# Nanobody substitutions against TsaE

The target is the tRNA threonylcarbamoyladenosine biosynthesis protein TsaE from Bacteroidota.

Target sequence: MLIKGDSLNDLPKVASDIIAFAEGENIWILQGEMGAGKTTLTKALGKQLGVLDTVQSPTFSIVNEYLTQNGDTVFHFDFYRIEDPEEAMAIGVDEYFYSGNLCIIEWPERIGGLIPEKFLKIEIENLEGEQRNYKLSKHG

Starting nanobody, numbered sequentially rather than by an antibody scheme: QLQLVESGGGLVQAGGSLRLSCTASGSYTTIGWFRQGPGKEREFVAVIVVGIDKAYYVDSVKGRFTISRDNAKNTLYLQMNSLKSEDTAVYYCAAKASGFDSDKYWGKGTRVTVSS

Predicted starting complex, target first:
Amino acid sequence: MLIKGDSLNDLPKVASDIIAFAEGENIWILQGEMGAGKTTLTKALGKQLGVLDTVQSPTFSIVNEYLTQNGDTVFHFDFYRIEDPEEAMAIGVDEYFYSGNLCIIEWPERIGGLIPEKFLKIEIENLEGEQRNYKLSKHG
Amino acid sequence: QLQLVESGGGLVQAGGSLRLSCTASGSYTTIGWFRQGPGKEREFVAVIVVGIDKAYYVDSVKGRFTISRDNAKNTLYLQMNSLKSEDTAVYYCAAKASGFDSDKYWGKGTRVTVSS
Repeated sequence: MLIKGDSLNDLPKVASDIIAFAEGENIWILQGEMGAGKTTLTKALGKQLGVLDTVQSPTFSIVNEYLTQNGDTVFHFDFYRIEDPEEAMAIGVDEYFYSGNLCIIEWPERIGGLIPEKFLKIEIENLEGEQRNYKLSKHG
Repeated sequence: QLQLVESGGGLVQAGGSLRLSCTASGSYTTIGWFRQGPGKEREFVAVIVVGIDKAYYVDSVKGRFTISRDNAKNTLYLQMNSLKSEDTAVYYCAAKASGFDSDKYWGKGTRVTVSS
């Protein structure tokens, strides 16, 4: 599935369309080059999912834990700074990935085989200016 | 089918304490408490995510409420301290047997009334 975003103002609709396409997939990987807008999209997804602004989980820079208005838990991972997959294993990512809760994962390639085999892939393609293509596919 | 039975509600004075219980008939991936006050929408209170064994709370109850489990009895607890009149609500136990986008199973609720 392909979603077009002409500007940052389209992000709420893009996020809504992604959530509808996901249909209960709980592992979402975000792929795109640096500056593609992965974190910006993650914030839009969080807002659409009803993430509470006041959820504070003491974590390092690798995982943030959010609570939604519906009592669901969302885990946001950014593996950009991971040099060795063993660092991800040390924080217990498998416990998060197999918890049944939503995991939104930036830079999944940094941890390779630790990503579950069943996931939603969200590919962000840069176009001109703020224009983006969001390509969605389910794997597993 | 997962069934949830709440107990422990009642009338308590502001500043007091109350402990709610919820006994579950099966296994779950998340279990927690919601509440609905007079004229309000049902709101999240606290949840345990079993796979990572962590508890999460809405800000308005942090430091006052503690969620816990007794696995041997398959029972969830909510210890409510320093109760305020705004904590007056019907408290519901809710759980998910499977992943992120599954329906919740709900108990019938137990009423908590906090008097001034």

All structures here, and all verdicts on whether a substitution strengthens, weakens or maintains binding, come from computation rather than measurement.

1. What does Phe100Trp do to the starting nanobody? It is predicted to boost binding greatly. The binder's Phe100 lies against target Asn101 and Leu102 and shares a backbone hydrogen bond with target Gly100. Tryptophan keeps these contacts, reaches the target's Ala22, Asn26, Trp28 and Leu49, and adds hydrogen bonds with Asn26 and the Glu25 backbone. Its larger ring system probably covers this partly hydrophobic patch more fully in this design. The mutant becomes the template, the design on which further substitutions are made.

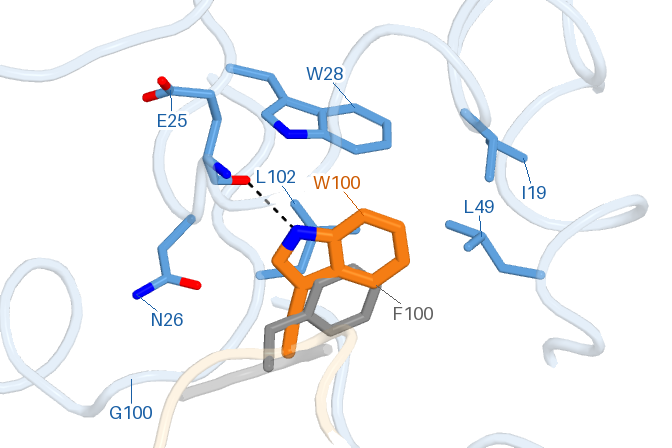
Phe100Trp, with the old side chain in gray, the new one in orange, and target residues including Glu25, Asn26, Trp28, Leu49 and Leu102 in blue. These views use one predicted model apiece and draw its polar contacts as dashes; the text counts only contacts that most of the models share.

2. How does the template respond to Lys104Asn? Predicted affinity falls sharply. The binder's Lys104 forms a hydrogen bond to the backbone of target Asn70 and a salt bridge with target Asp72. Asparagine preserves the hydrogen bond but has no charge to pair with the aspartate, which is the likely cost. Nearby, a hydrogen bond to the target's Gly24 backbone passes from binder Asp101 to Trp100. Lys104 stays.

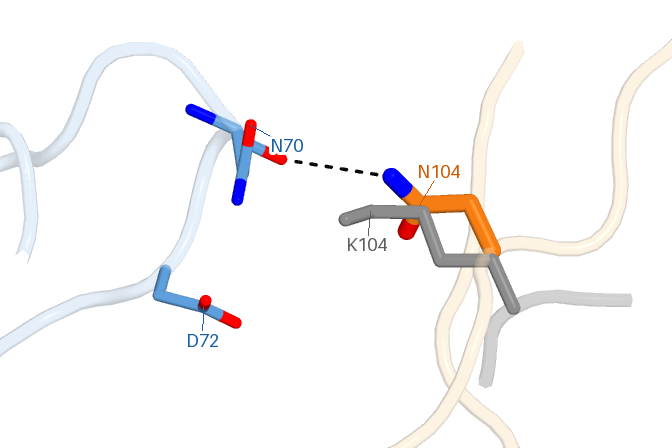
Lys104Asn beside target Asn70 and Asp72.

3. Does Ser98Gly make a difference? Predicted binding is essentially unchanged. The binder's Ser98 only grazes target Gly100, and glycine makes no lasting contact, so there seems to be little to lose by removing this side chain. Binder Trp100 gains packing and a hydrogen bond with target Gly24, without evident benefit. The template keeps Ser98.

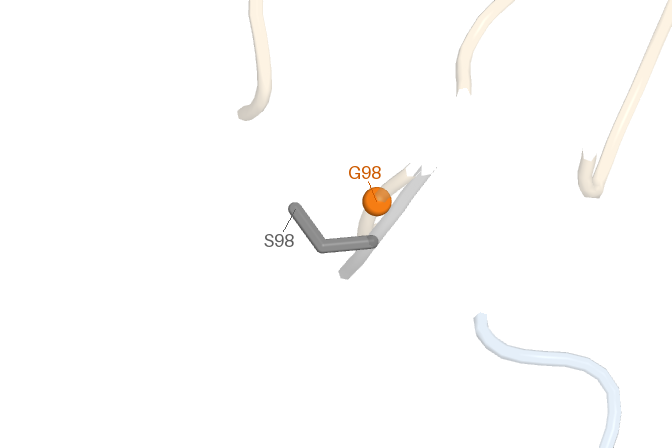
Ser98Gly, with no target residue near enough to be drawn.

4. What about Gly99Asn, one position along? This mutant ranks far worse. The binder's Gly99 sits just within reach of target Asn26 and Gly100, but with asparagine the nanobody cannot be placed reliably, so there are no new contacts to compare. The loop may lack room for a side chain here, or may need a backbone shape that glycine adopts more easily. Gly99 is retained.

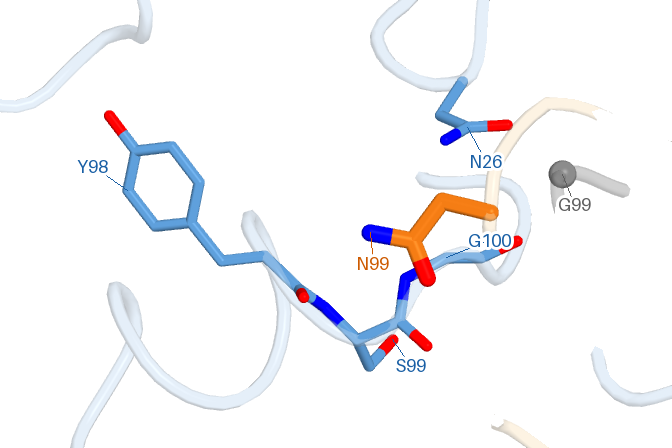
Gly99Asn laid onto the template's pose, near target Asn26, Tyr98, Ser99 and Gly100.

5. How does Ser98Val+Trp100Phe fare? Predicted binding is much weaker. In the template, Ser98 brushes target Gly100 and Trp100 spreads across the patch around target Asn26, Leu49 and Leu102, whereas the mutant yields no trustworthy complex. Returning to phenylalanine may undo the earlier gain, and the branched valine may strain the loop, but this pair cannot separate the effects. Neither substitution is kept.

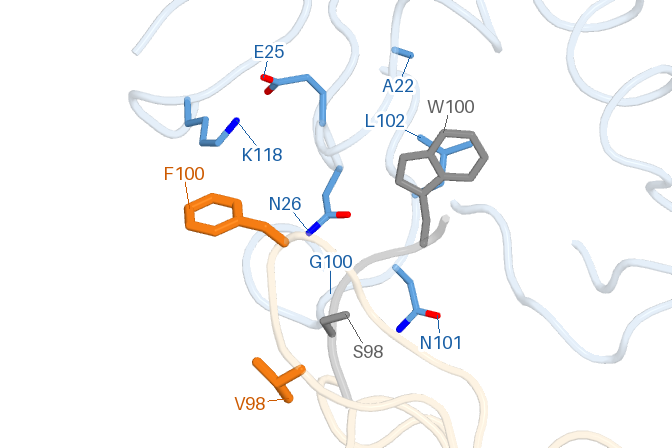
Ser98Val+Trp100Phe laid onto the template's pose, with target residues including Ala22, Asn26, Gly100 and Leu102.

6. What follows from Lys96Arg+Asp101Lys? Predicted affinity rises. Binder Arg96 maintains the lysine's salt bridge with target Asp72. At binder position 101, a hydrogen bond to the target's Gly24 backbone gives way to packing against Glu23, an acidic neighbour that plausibly suits a positive side chain. Binder Trp100 gains contact with target Gly24 and Asp72 while losing Trp28 and its hydrogen bond to Glu25. Binder Lys104 also loses its salt bridge with Asp72, so that pairing appears dispensable in this setting. The credit belongs to the two substitutions jointly, and both enter the template.

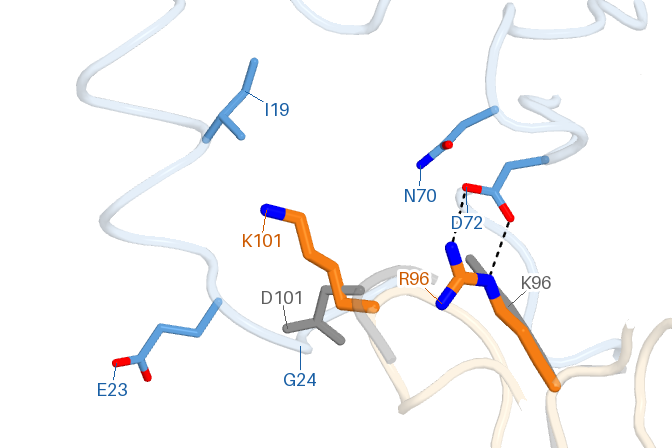
Lys96Arg+Asp101Lys with target Ile19, Glu23, Gly24, Asn70 and Asp72.

7. What happens with Lys101Asp while Arg96 stays in place? It is predicted to diminish binding severely. The binder's Lys101 rests against target Glu23, and with aspartate no dependable binding arrangement emerges. Repulsion from Glu23 is conceivable, yet aspartate occupies this position in the first mutant, alongside Lys96. The trouble therefore seems to lie in the combination of residues, and the contacts cannot settle why. The template keeps Lys101.

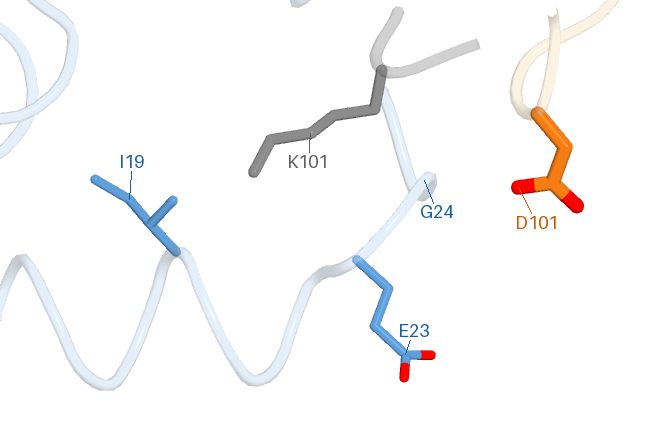
Lys101Asp laid onto the template's pose, near target Ile19, Glu23 and Gly24.

8. What does Thr30Asn do in another loop? The modelled interface improves. The binder's Thr30 hardly reaches target Asn101, whereas asparagine forms a hydrogen bond with it. The amide extends farther from the backbone than threonine's hydroxyl, which probably closes the gap. Elsewhere, binder Tyr56 gains packing against target Phe75, and binder Lys101 leaves target Glu23. Asn30 joins the template.

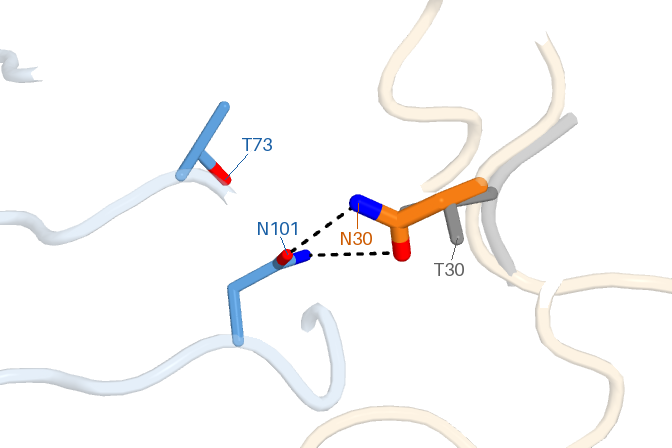
Thr30Asn beside target Thr73 and Asn101.

9. Where does Gly51Ala+Trp100Tyr rank? It comes out about level with the template. Binder Gly51 skims target Glu95 and Ser99, and alanine settles against Ser99. Tyrosine at binder position 100 retains the backbone hydrogen bond to target Gly100 and the packing with Gly24, Asn26 and Leu102, while exchanging Leu49 for Glu25 and Trp28. Another aromatic ring seems able to serve here, although the two substitutions could be offsetting each other. Neither is carried forward.

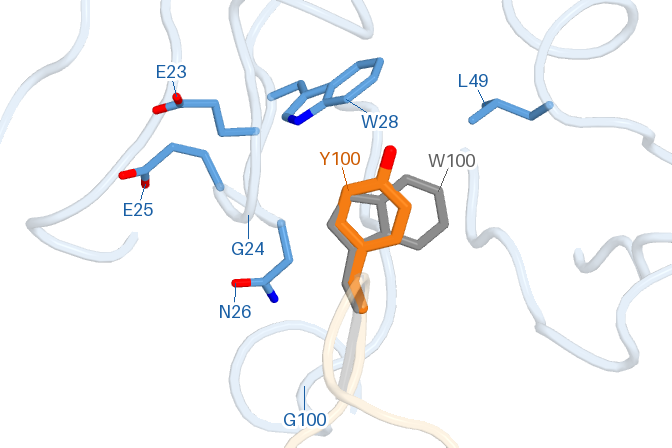
Trp100Tyr among target residues including Gly24, Glu25, Asn26, Trp28 and Leu49.

10. And what of Trp100Asn? The modelled interface deteriorates badly. The binder's Trp100 covers target Gly24, Asn26, Leu49 and Leu102, but asparagine holds no stable contact, not even the backbone hydrogen bond with target Gly100. Binder Tyr56 also parts from target Phe75. A small polar side chain apparently cannot replace the broad ring that seats this loop. Trp100 remains.

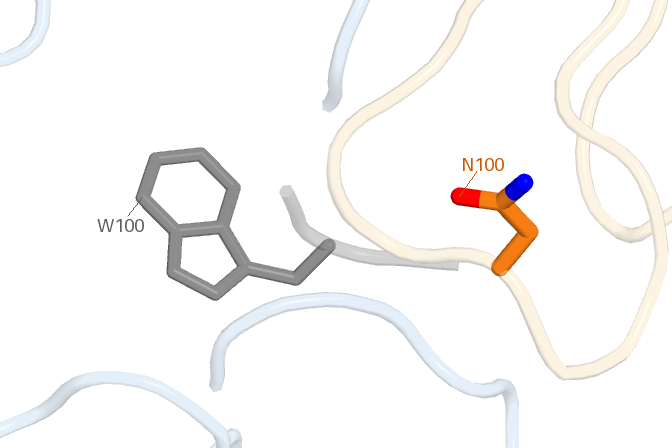
Trp100Asn, with the old binder laid onto the new pose and no target residue near enough to be drawn.

11. How does Lys101Asp behave on the present template? Predicted affinity holds roughly steady. Binder Lys101 now lies against target Gly24, and aspartate keeps that contact while adding a hydrogen bond to its backbone. This mutant differs from the seventh only by having Asn30, which suggests that Asn30 makes the design less sensitive to position 101. A substitution's effect can thus depend on the rest of the sequence. Lys101 stays.

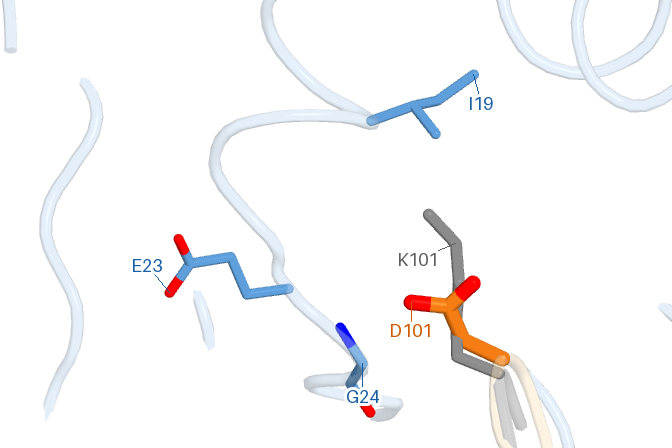
Lys101Asp beside target Ile19, Glu23 and Gly24.

12. What is the effect of Val49His? Predicted binding is far weaker. The binder's Val49 sits against target Thr73, while histidine touches and hydrogen-bonds to both Thr73 and Asn101 of the target. However, binder Asn30 loses its own bond to Asn101, and binder Tyr56 loses target Phe75. The bulkier ring probably displaces contacts worth more than those it adds, so new hydrogen bonds alone are a poor guide. The template retains Val49.

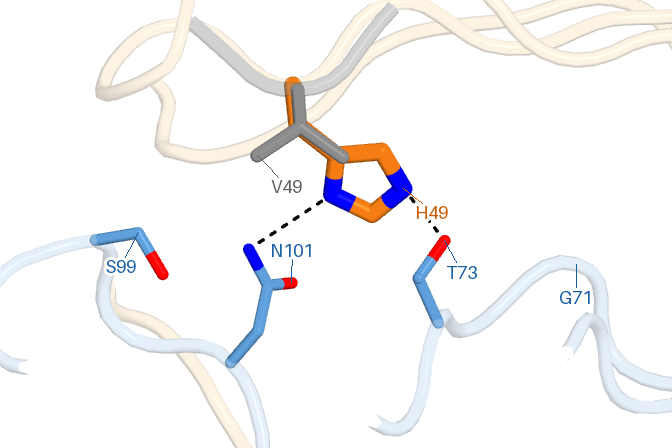
Val49His with target Gly71, Thr73, Ser99 and Asn101.

13. How does Asn30Gln compare with the template? It ranks worse. Glutamine carries the same amide on a chain one carbon longer, and its hydrogen bond goes to target Asp72 instead of target Asn101. Reach and partner appear to matter here, since threonine makes little contact and glutamine finds a different residue. Asn30 is kept.

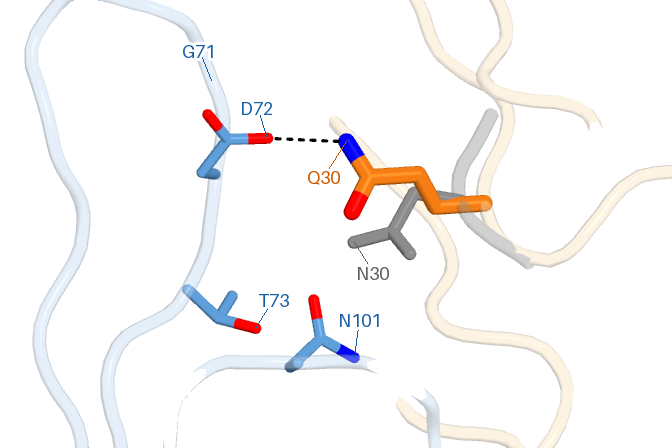
Asn30Gln near target Gly71, Asp72, Thr73 and Asn101.

14. What comes of Tyr56His? Predicted affinity falls steeply. The binder's Tyr56 lies across target Gln56, Glu65, Leu67, Thr73 and Phe75, with a hydrogen bond to Glu65. Histidine keeps only the packing against Glu65 and Leu67, and binder Asp59 loses both its hydrogen bond and its packing with target Thr54. The smaller ring presumably cannot span this surface, which is formed largely by strands. Tyr56 stays.

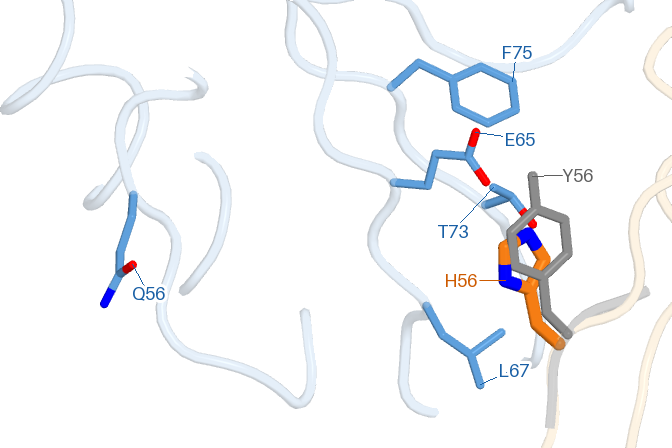
Tyr56His with target Gln56, Glu65, Leu67, Thr73 and Phe75.

15. What does Trp100Phe do by itself on this template? Predicted binding is about the same. Phenylalanine keeps the backbone hydrogen bond with target Gly100 and the packing with Asn26, Leu49 and Leu102, trading Gly24 for Glu25 and Trp28. Binder Lys101 gains contact with target Glu23 and a hydrogen bond to the Ile19 backbone, which may compensate for the smaller ring. Tryptophan's large advantage in the first mutant therefore seems to depend on its surroundings. The template keeps Trp100.

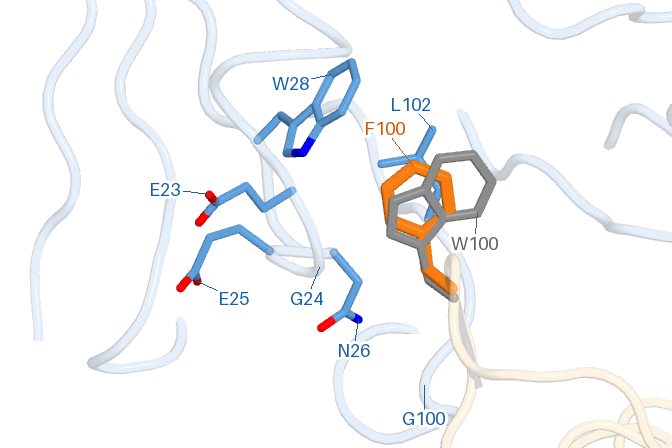
Trp100Phe among target residues including Glu25, Asn26, Trp28, Gly100 and Leu102.

The best design overall is the eighth mutant, which carries Thr30Asn+Lys96Arg+Phe100Trp+Asp101Lys. It ranks far better than the starting nanobody, and its interface is predicted with confidence.

Final sequence: QLQLVESGGGLVQAGGSLRLSCTASGSYTNIGWFRQGPGKEREFVAVIVVGIDKAYYVDSVKGRFTISRDNAKNTLYLQMNSLKSEDTAVYYCAARASGWKSDKYWGKGTRVTVSS

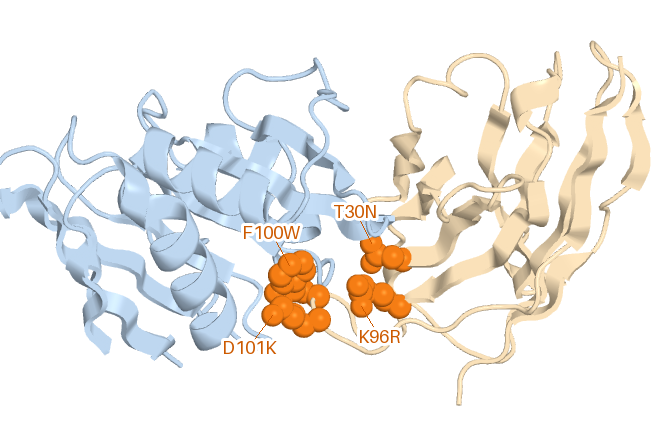
The whole final complex, with the target in pale blue, the binder in pale orange and the side chains that differ from the start as orange spheres.

What, then, does this target want from a binder? The predictions favor aromatic side chains at binder positions 56 and 100. Tyr56 spans the target surface around Leu67, Thr73 and Phe75 and hydrogen-bonds to Glu65. The ring at position 100 covers the patch around target Asn26 and Leu102 while its backbone pairs with target Gly100. Tryptophan is the most consistent choice there, although in the final template phenylalanine does about as well, as does tyrosine together with Ala51.

Around these rings, the predictions favor Asn30 to reach target Asn101, a compact Val49 against target Thr73, and positive side chains at binder positions 96 and 104 near target Asp72 and Asn70. Arg96 and Lys101 help as a pair, though position 101 also accepts aspartate once Asn30 is present. The binder's Phe34, Phe44, Ile52, Lys54 and Asp59 complete the modelled interface, but no mutant tests them.

The predictions argue against asparagine at binder positions 99, 100 or 104, histidine at 49 or 56, and glutamine at 30. They also disfavor Ser98Val+Trp100Phe on the early template, and Arg96 with Asp101 while position 30 is still threonine.